User: The target is a bacterial bifunctional deaminase-reductase C-terminal domain-containing protein, or possibly one domain of it, and the binder is a 64-residue minibinder.

Target sequence: MSEKRKLLFYGAMSIDGYLAREDHRLDWLIGTEGEEETSYDTFYASVDTLIMGRNTYEQVLQLSPDGFPYEGKTCYIMSRTLQDSLEGTHIIREDVLSFVKKLKNETGRNIWIVGGGGLLQSFIKERLVDELFLQIVPVIIGRGIPLFSPADLESRFSLQEVNQYKQIAEMHFILKEEDH

Starting design: RNPYLLDKALLFWPFAKHIISKYKKEAEKTGDPEVVKEASKEAREEIRAKLDEFLEEAKEEDEQ

Backbone model:
């Protein structure tokens, strides 16, 4: 049997742990020396499946009015309320955790959790996110929207690799197996 | 507080990476490093404009 599929997260943050300023502008990220040289292409090629919530799906459509930007990938939209979606996308109305656990037991390429925040936090809580690709941008922005909110939760990861792309450090973390 | 603030934050950077990568790959077909450099600059400017427009539209959605 092939190995189980991995659920992956890809993102960047400031030194002090923020995804974004409160106004969501990317002025602190775009133009940072090295940002265009990171591993996105390799990451994206490793994935054949995307998972997103309804709000994230609708945001993607608004950002790409000329067509769905993730061509050739299977996209699952976790929603009990969405009525229709674009060809090549699939609305999943069943229990999210059950569906994802089944999907991870199949053979195939990896799964990218695109968003939203509620899904990501649920998957982290349930130890379903297998790998983190985190880019650290060399800025302290002091306030904003944190990637990891305070929670009564601890998960340990192994550091697999650190790559320097000029001014950006990219860290690849793999979730540690529990011995419990 | 808007419960969807994290959703935009999670989406924006990977989406920007996707768009910039797309423009860079098209420019690389020319084999000219200067064309690639210009395409990268234009892609950054375009994605900033798209995100600004998106943020204006998102204010309207948050009221619903």
């Amino acid at each position: 049997m092939s190995e189980k599929r991995k659920l992956l997260f890809y993102g960047a943050m400031s030194i002090d742990g923020y995804l974004a300023r409160e106004d969501h502008r990317l002025d602190w990220l775009i133009g940072t020396e090295g940002e265009e040289e990171t591993s996105y292409d390799t990451f994206y090629a490793s994935v054949d499946t995307l998972i997103m919530g309804r709000n994230t799906y609708e945001q993607v459509l608004q950002l790409s009015p000329d067509g769905f930007p993730y061509e050739g990938k299977t996209c699952y939209i976790m929603s009990r309320t969405l009525q229709d979606s674009l060809e090549g996308t699939h609305i999943i109305r069943e229990d999210v955790l059950s569906f994802v656990k089944k999907l991870k037991n199949e053979t195939g390429r990896n799964i990218w959790i695109v968003g939203g925040g509620g899904l990501l936090q649920s998957f982290i809580k349930e130890r379903l996110v297998d790998e983190l690709f985190l880019q650290i941008v060399p800025v302290i922005i002091g306030r904003g929207i944190p990637l990891f909110s305070p929670a009564d939760l601890e998960s340990r990861f192994s550091l697999q690799e650190v790559n320097q792309y000029k001014q950006i450090a990219e860290m690849h973390f793999i979730l540690k197996e529990e011995d419990h | 507080r808007n419960p969807y603030l994290l959703d935009k934050a999670l989406l924006f950077w990977p989406f920007a990476k996707h768009i910039i990568s797309k423009y860079k790959k098209e420019a690389e077909k020319t084999g000219d490093p200067e064309v690639v450099k210009e395409a990268s600059k234009e892609a950054r400017e375009e994605i900033r404009a798209k995100l600004d427009e998106f943020l204006e539209e998102a204010k309207e959605e948050d009221e619903q």

How does this design sit on the target?

Model: The structures and outcomes here all come from computation, and none from laboratory measurement. The binder's first helix makes most of the interface. Its L10, L11, W13 and P14 rest against largely hydrophobic target residues, including F9, L19, V60, L29 and W112, while its D7, K17 and H18 form hydrogen bonds. The second helix covers the target loop from H24 to I30 and also reaches target Q59, Q62 and L63.

User: What does Y4G do, near the start of the first helix?

Model: Predicted binding is essentially unchanged, so the starting sequence remains the working design. The tyrosine lies against target N55, whereas glycine only grazes target Q59. The ring seems dispensable here.

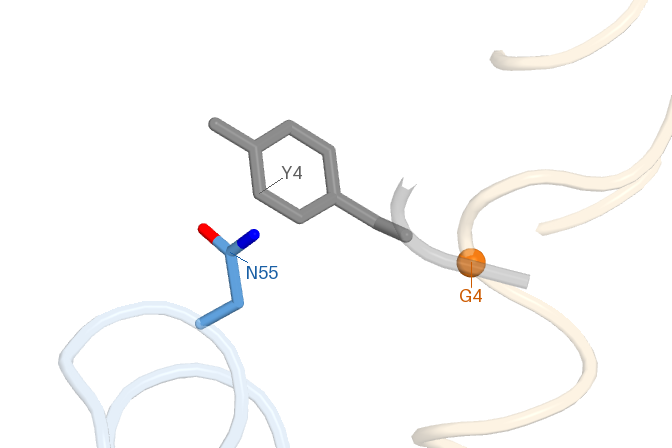
Y4G beside target N55, with the old side chain in gray, the new one in orange and the target's residues in blue. These views use one predicted model apiece and draw its polar contacts as dashes; the description keeps to bonds found in a majority of the models.

User: And L5P, next door?

Model: It comes out about level in the prediction and is not kept. Binder L5 touches target H24 and hydrogen-bonds to it through the backbone. Proline gives up both interactions and meets target I145 instead, which may be an even trade.

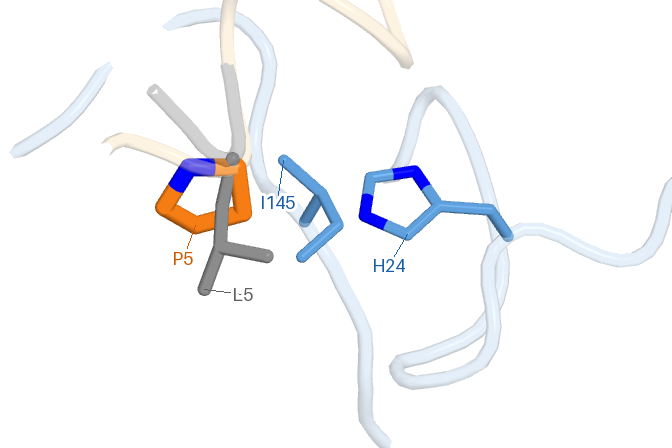
L5P with target H24 and I145.

User: How does K17Y fare, farther along that helix?

Model: By the model, it is about as likely to bind, so K17 stays. The lysine hydrogen-bonds to target T38 and the backbone of E35. Tyrosine spreads over target Y10, E35, T38 and Y40 and bonds to Q135, but binder W13 loses its own bond to Q135. The gains and losses may cancel.

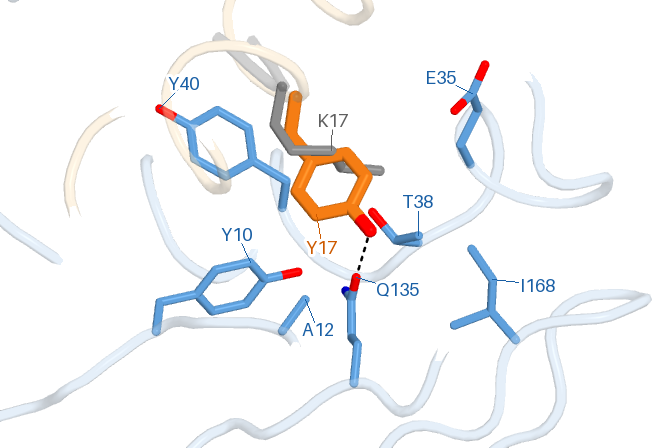
K17Y among target Y10, E35, T38, Y40 and Q135.

User: What about D7Y?

Model: Predicted binding is reduced, and the working design keeps D7. The aspartate hydrogen-bonds to target N55 and the backbone of G117. Tyrosine touches target N55 and G116 but makes neither bond. A short carboxylate probably suits this glycine-rich spot, with its accessible backbone, better than a bulky ring does.

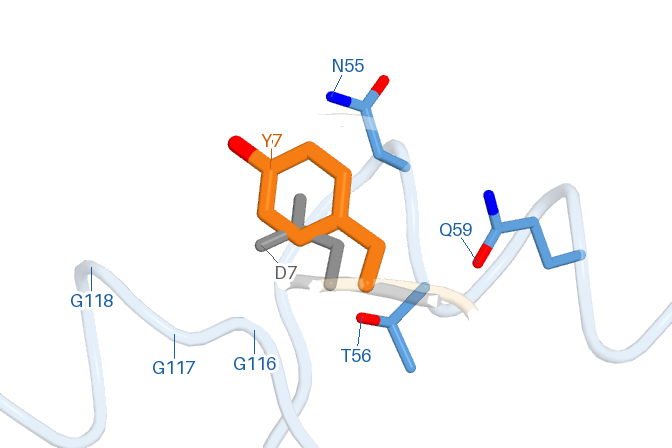
D7Y near target N55, G116 and G117.

User: What happens with F15E?

Model: Predicted binding holds steady, and the change is set aside. Phenylalanine leans on target L63 and P69. Glutamate keeps the L63 contact and adds a hydrogen bond to target Y70, which may make up for the lost ring.

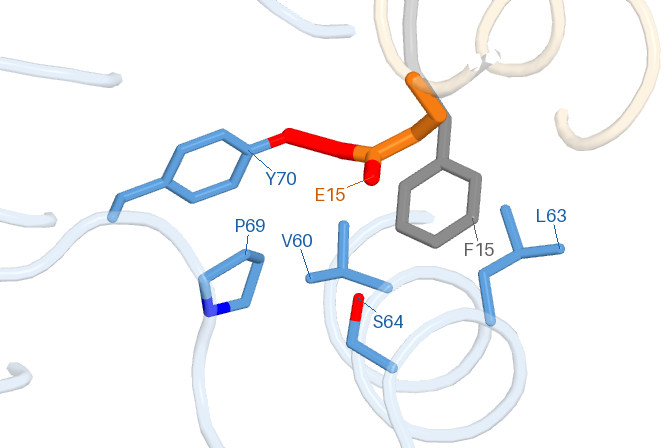
F15E with target L63, P69 and Y70.

User: And K17L?

Model: This trial comes out ahead in the prediction, so K17L enters the working design. Leucine cannot make the lysine's hydrogen bonds, but it stays against target Y40 and nestles beside Y10 and E35. Binder I20 also gains contact with target E35. A compact, uncharged side chain may suit the space by these target tyrosines better than a long, charged one.

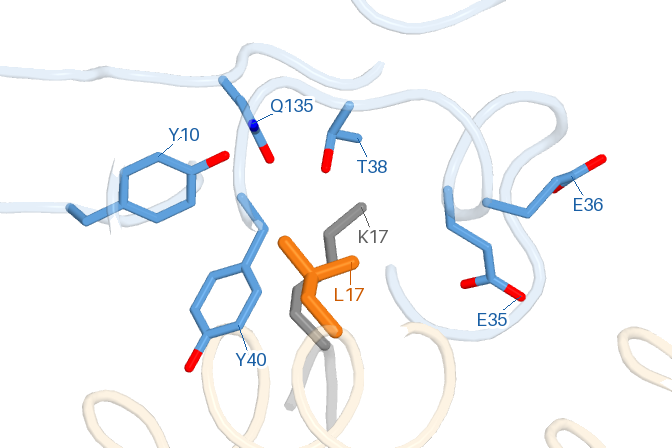
K17L among target Y10, E35, T38 and Y40.

User: What does L17F do at the same position?

Model: The design is less likely to bind, by the model, so leucine stays. Phenylalanine retains the leucine's partners and also reaches target T38 and Q135, yet binder Y4 loses target Q59 and binder F12 loses target I30. Fitting the ring in may shift the helix at the expense of other contacts.

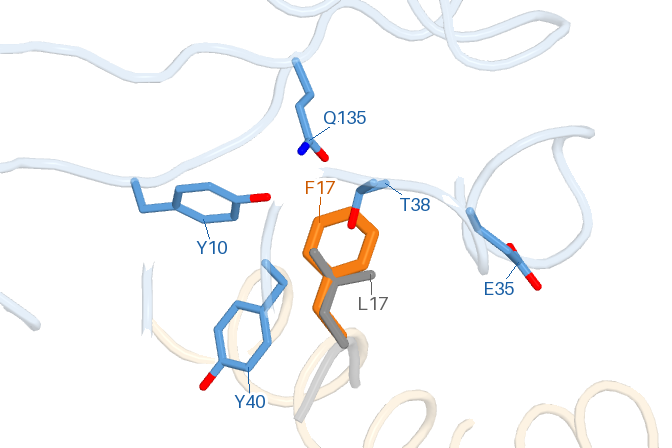
L17F with target Y10, E35, T38, Y40 and Q135.

User: How about L51H, in the second helix?

Model: Predicted binding is improved, making K17L/L51H the working design. Leucine rests on target L26 and I30. Histidine keeps both, extends to target R25 and hydrogen-bonds to the backbone of L26. Loops often leave backbone groups available, so a ring that both packs and bonds plausibly suits this one. Binder D7 also regains a bond to target N55 that is lost with K17L.

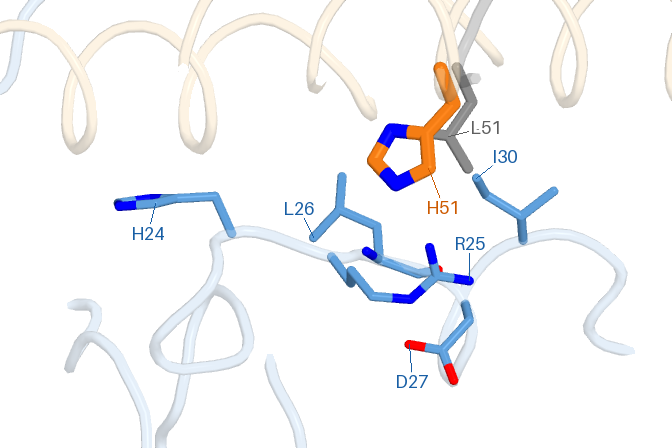
L51H beside target R25, L26 and I30.

User: What does L17F do with H51 in place?

Model: It comes out behind in the prediction again and is dropped. Leucine here touches target Y10 and Y40, and phenylalanine adds E35, T38 and Q135, but binder D7 loses its hold on target N55. As before, extra contact at position 17 accompanies losses elsewhere on the helix.

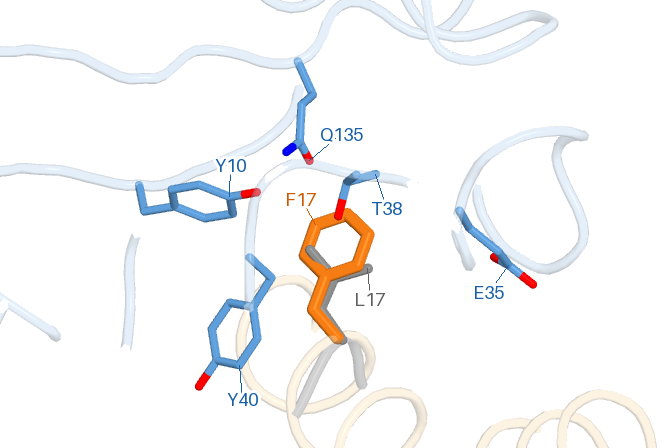
L17F amid target Y10, E35, T38, Y40 and Q135.

User: What about I20N, a helical turn farther on?

Model: Predicted binding is about the same, so I20 remains. Isoleucine lies against target E35 and E36, while asparagine touches only E36. This acidic stretch does not appear to need a hydrophobic partner at that position.

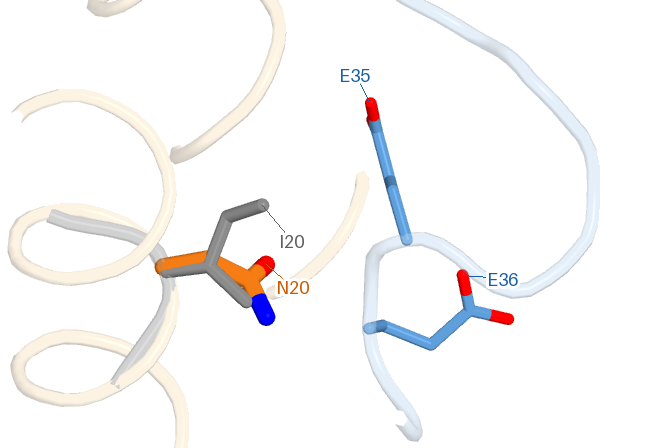
I20N next to target E35 and E36.

User: And L17S?

Model: It roughly ties with the working design in the prediction, and L17 is retained. Serine keeps the contact with target Y40 and loses Y10, which binder P14 picks up. Since so small a residue does about as well, the benefit of K17L may come mainly from removing lysine without adding a bulky ring.

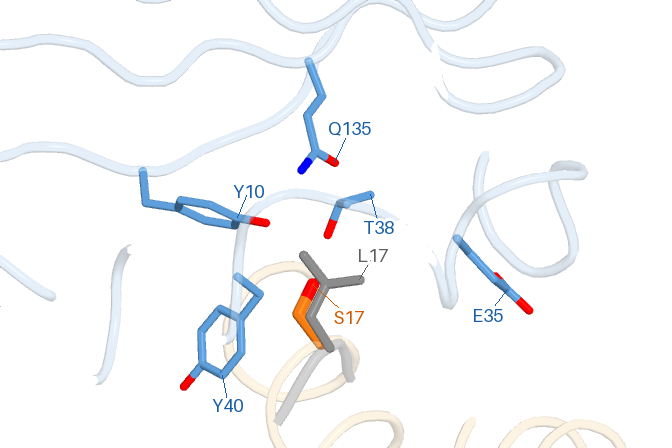
L17S with target Y10 and Y40.

User: How does H18L compare?

Model: The model finds it about equally likely to bind, and H18 stays. Histidine hydrogen-bonds to target Y40 and the backbone of P69 while sitting among Y40, Y44 and Y70. Leucine only touches Y40 and Y70, which suggests that nonpolar contact with these tyrosines can serve without the bonds.

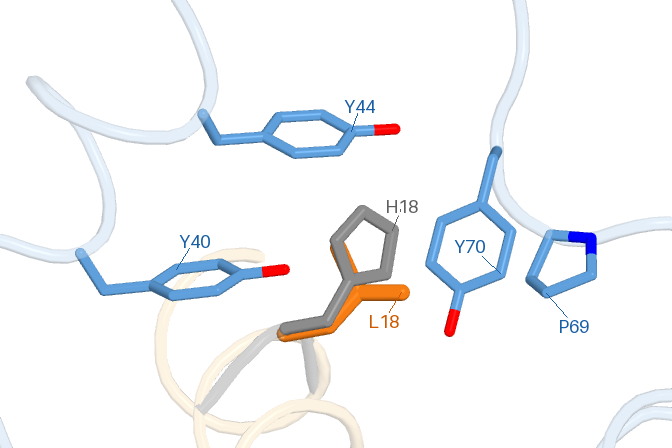
H18L among target Y40, Y44, P69 and Y70.

User: What comes of Y4R?

Model: There is no clear shift in predicted binding, so it is not carried forward. In the working design, Y4 contacts target N55 and Q59 and bonds to Q62. Arginine bonds to target N55 instead and forms a salt bridge with E58, keeping the backbone bond to Q59. With glycine also neutral earlier, this position seems to care little about its side chain.

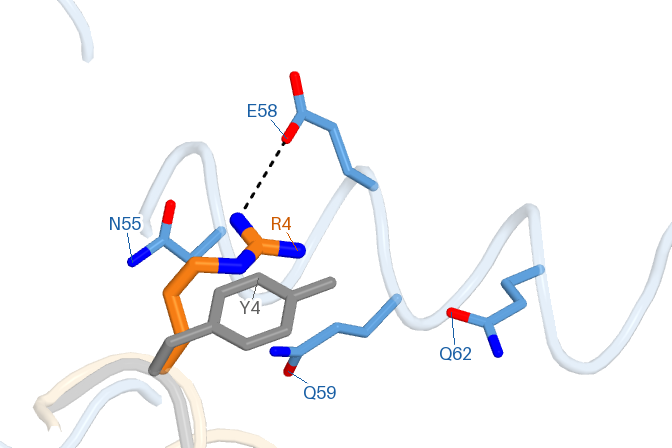
Y4R near target N55, E58, Q59 and Q62.

User: And H51W?

Model: Predicted binding is reduced, so histidine stays. Tryptophan still covers target L26 and I30, but loses the R25 contact and the bond to the L26 backbone. Leucine lacks those too and also trails histidine, supporting the idea that a specific polar fit matters more here than hydrophobic bulk.

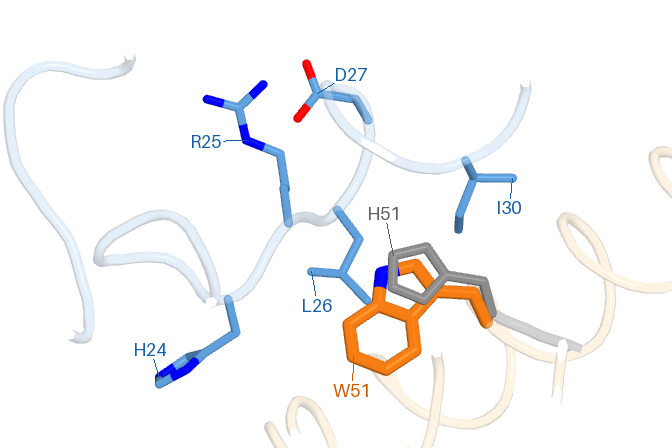
H51W beside target R25, L26 and I30.

User: What does W13G do, in the middle of the first helix?

Model: It comes out about even in the prediction, and W13 is kept. Tryptophan lies against target A12, L29, I30 and E35 and bonds to Q135, whereas glycine merely brushes L29. The contacts do not explain why losing so much costs so little.

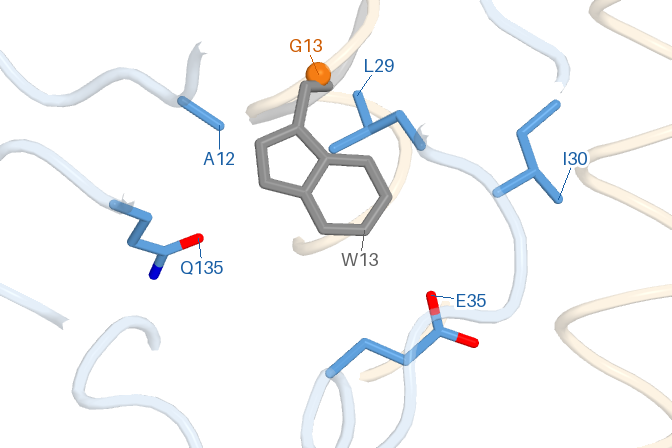
W13G with target A12, L29, I30, E35 and Q135.

User: How does K8F fare?

Model: By the model, this design is more likely to bind, and the working design becomes K8F/K17L/L51H. The lysine at this stage rests on target Q59 and bonds to Q62. Phenylalanine keeps the backbone bond to Q59 and settles against target L63. Binder F12 and R48 also gain contact with target I30. The likely advantage is a nonpolar ring covering the target's leucine.

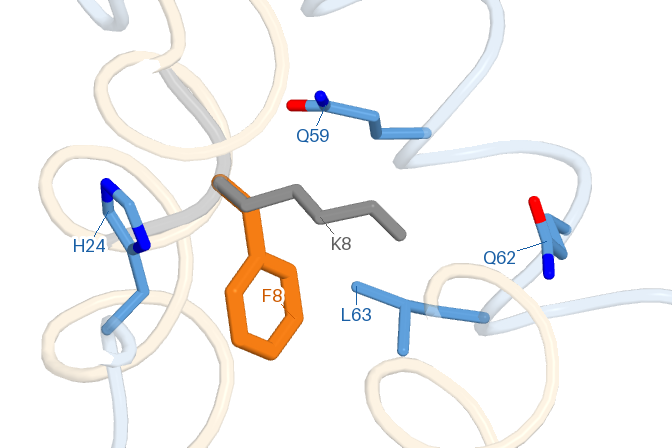
K8F near target Q59, Q62 and L63.

User: What about I47Q, in the second helix?

Model: Predicted binding is much the same, so I47 remains. Isoleucine touches target I30, while glutamine finds no lasting partner. That contact may be minor, or offset by a salt bridge that forms between binder K25 and target D41.

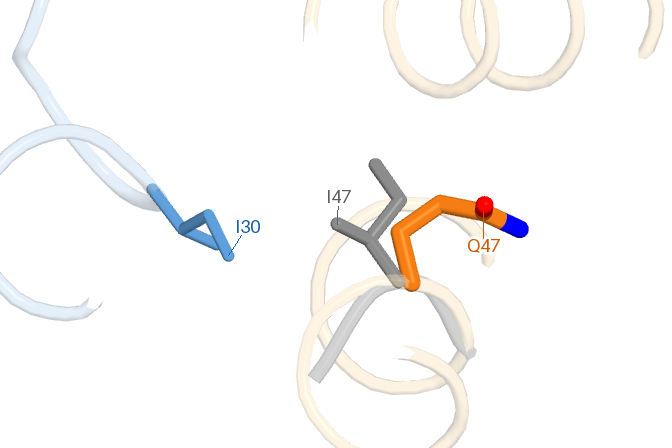
I47Q with target I30.

User: And R48V?

Model: It comes out neither ahead nor behind in the prediction and is not adopted. Arginine lies along target I30, which the shorter valine scarcely reaches. This contact, too, appears to contribute little.

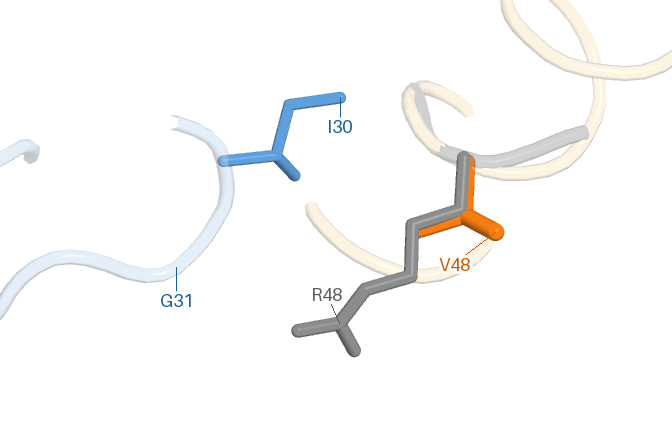
R48V beside target I30 and G31.

User: Which design is best overall?

Model: K8F/K17L/L51H comes out far ahead of the starting design in the prediction, and its interface is modelled with confidence.

Final design: RNPYLLDFALLFWPFALHIISKYKKEAEKTGDPEVVKEASKEAREEIRAKHDEFLEEAKEEDEQ

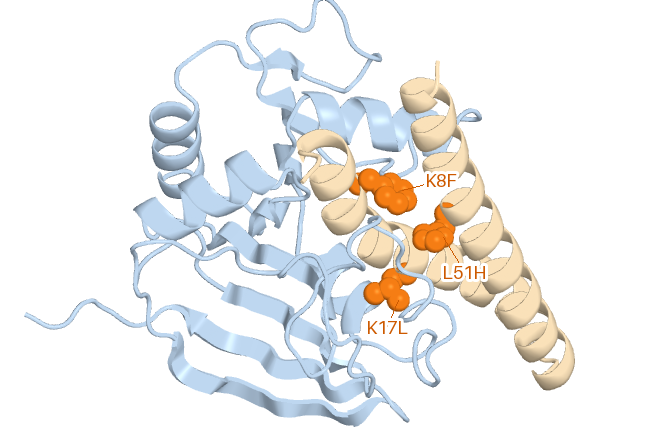
The whole final complex, with the target in pale blue, the binder in pale orange and the side chains of K8F/K17L/L51H as orange spheres.

User: What does this target want from a binder?

Model: The predictions favor a helix with a largely hydrophobic face, supported by well-placed hydrogen bonds. Binder L10, L11, F12 and P14 form much of that face, meeting target F9, L19, V60, L26 and W112, although no trial tests them directly.

The clearest preferences lie at binder positions 7, 8, 17 and 51. The model favors aspartate at 7, bonding to target N55 and the G117 backbone, and phenylalanine over lysine at 8, against target L63. At 17 it favors a modest, uncharged side chain beside target Y40, with leucine and serine doing about equally well. At 51 it favors histidine, which lies on the target loop and bonds to the backbone of L26.

Binder positions 4, 5, 13, 15, 18, 20, 47 and 48 tolerate the single changes tried, though that need not hold for several together. What the predictions advise against is a large aromatic ring at 7, 17 or 51, even where, as at 17, it touches more of the target.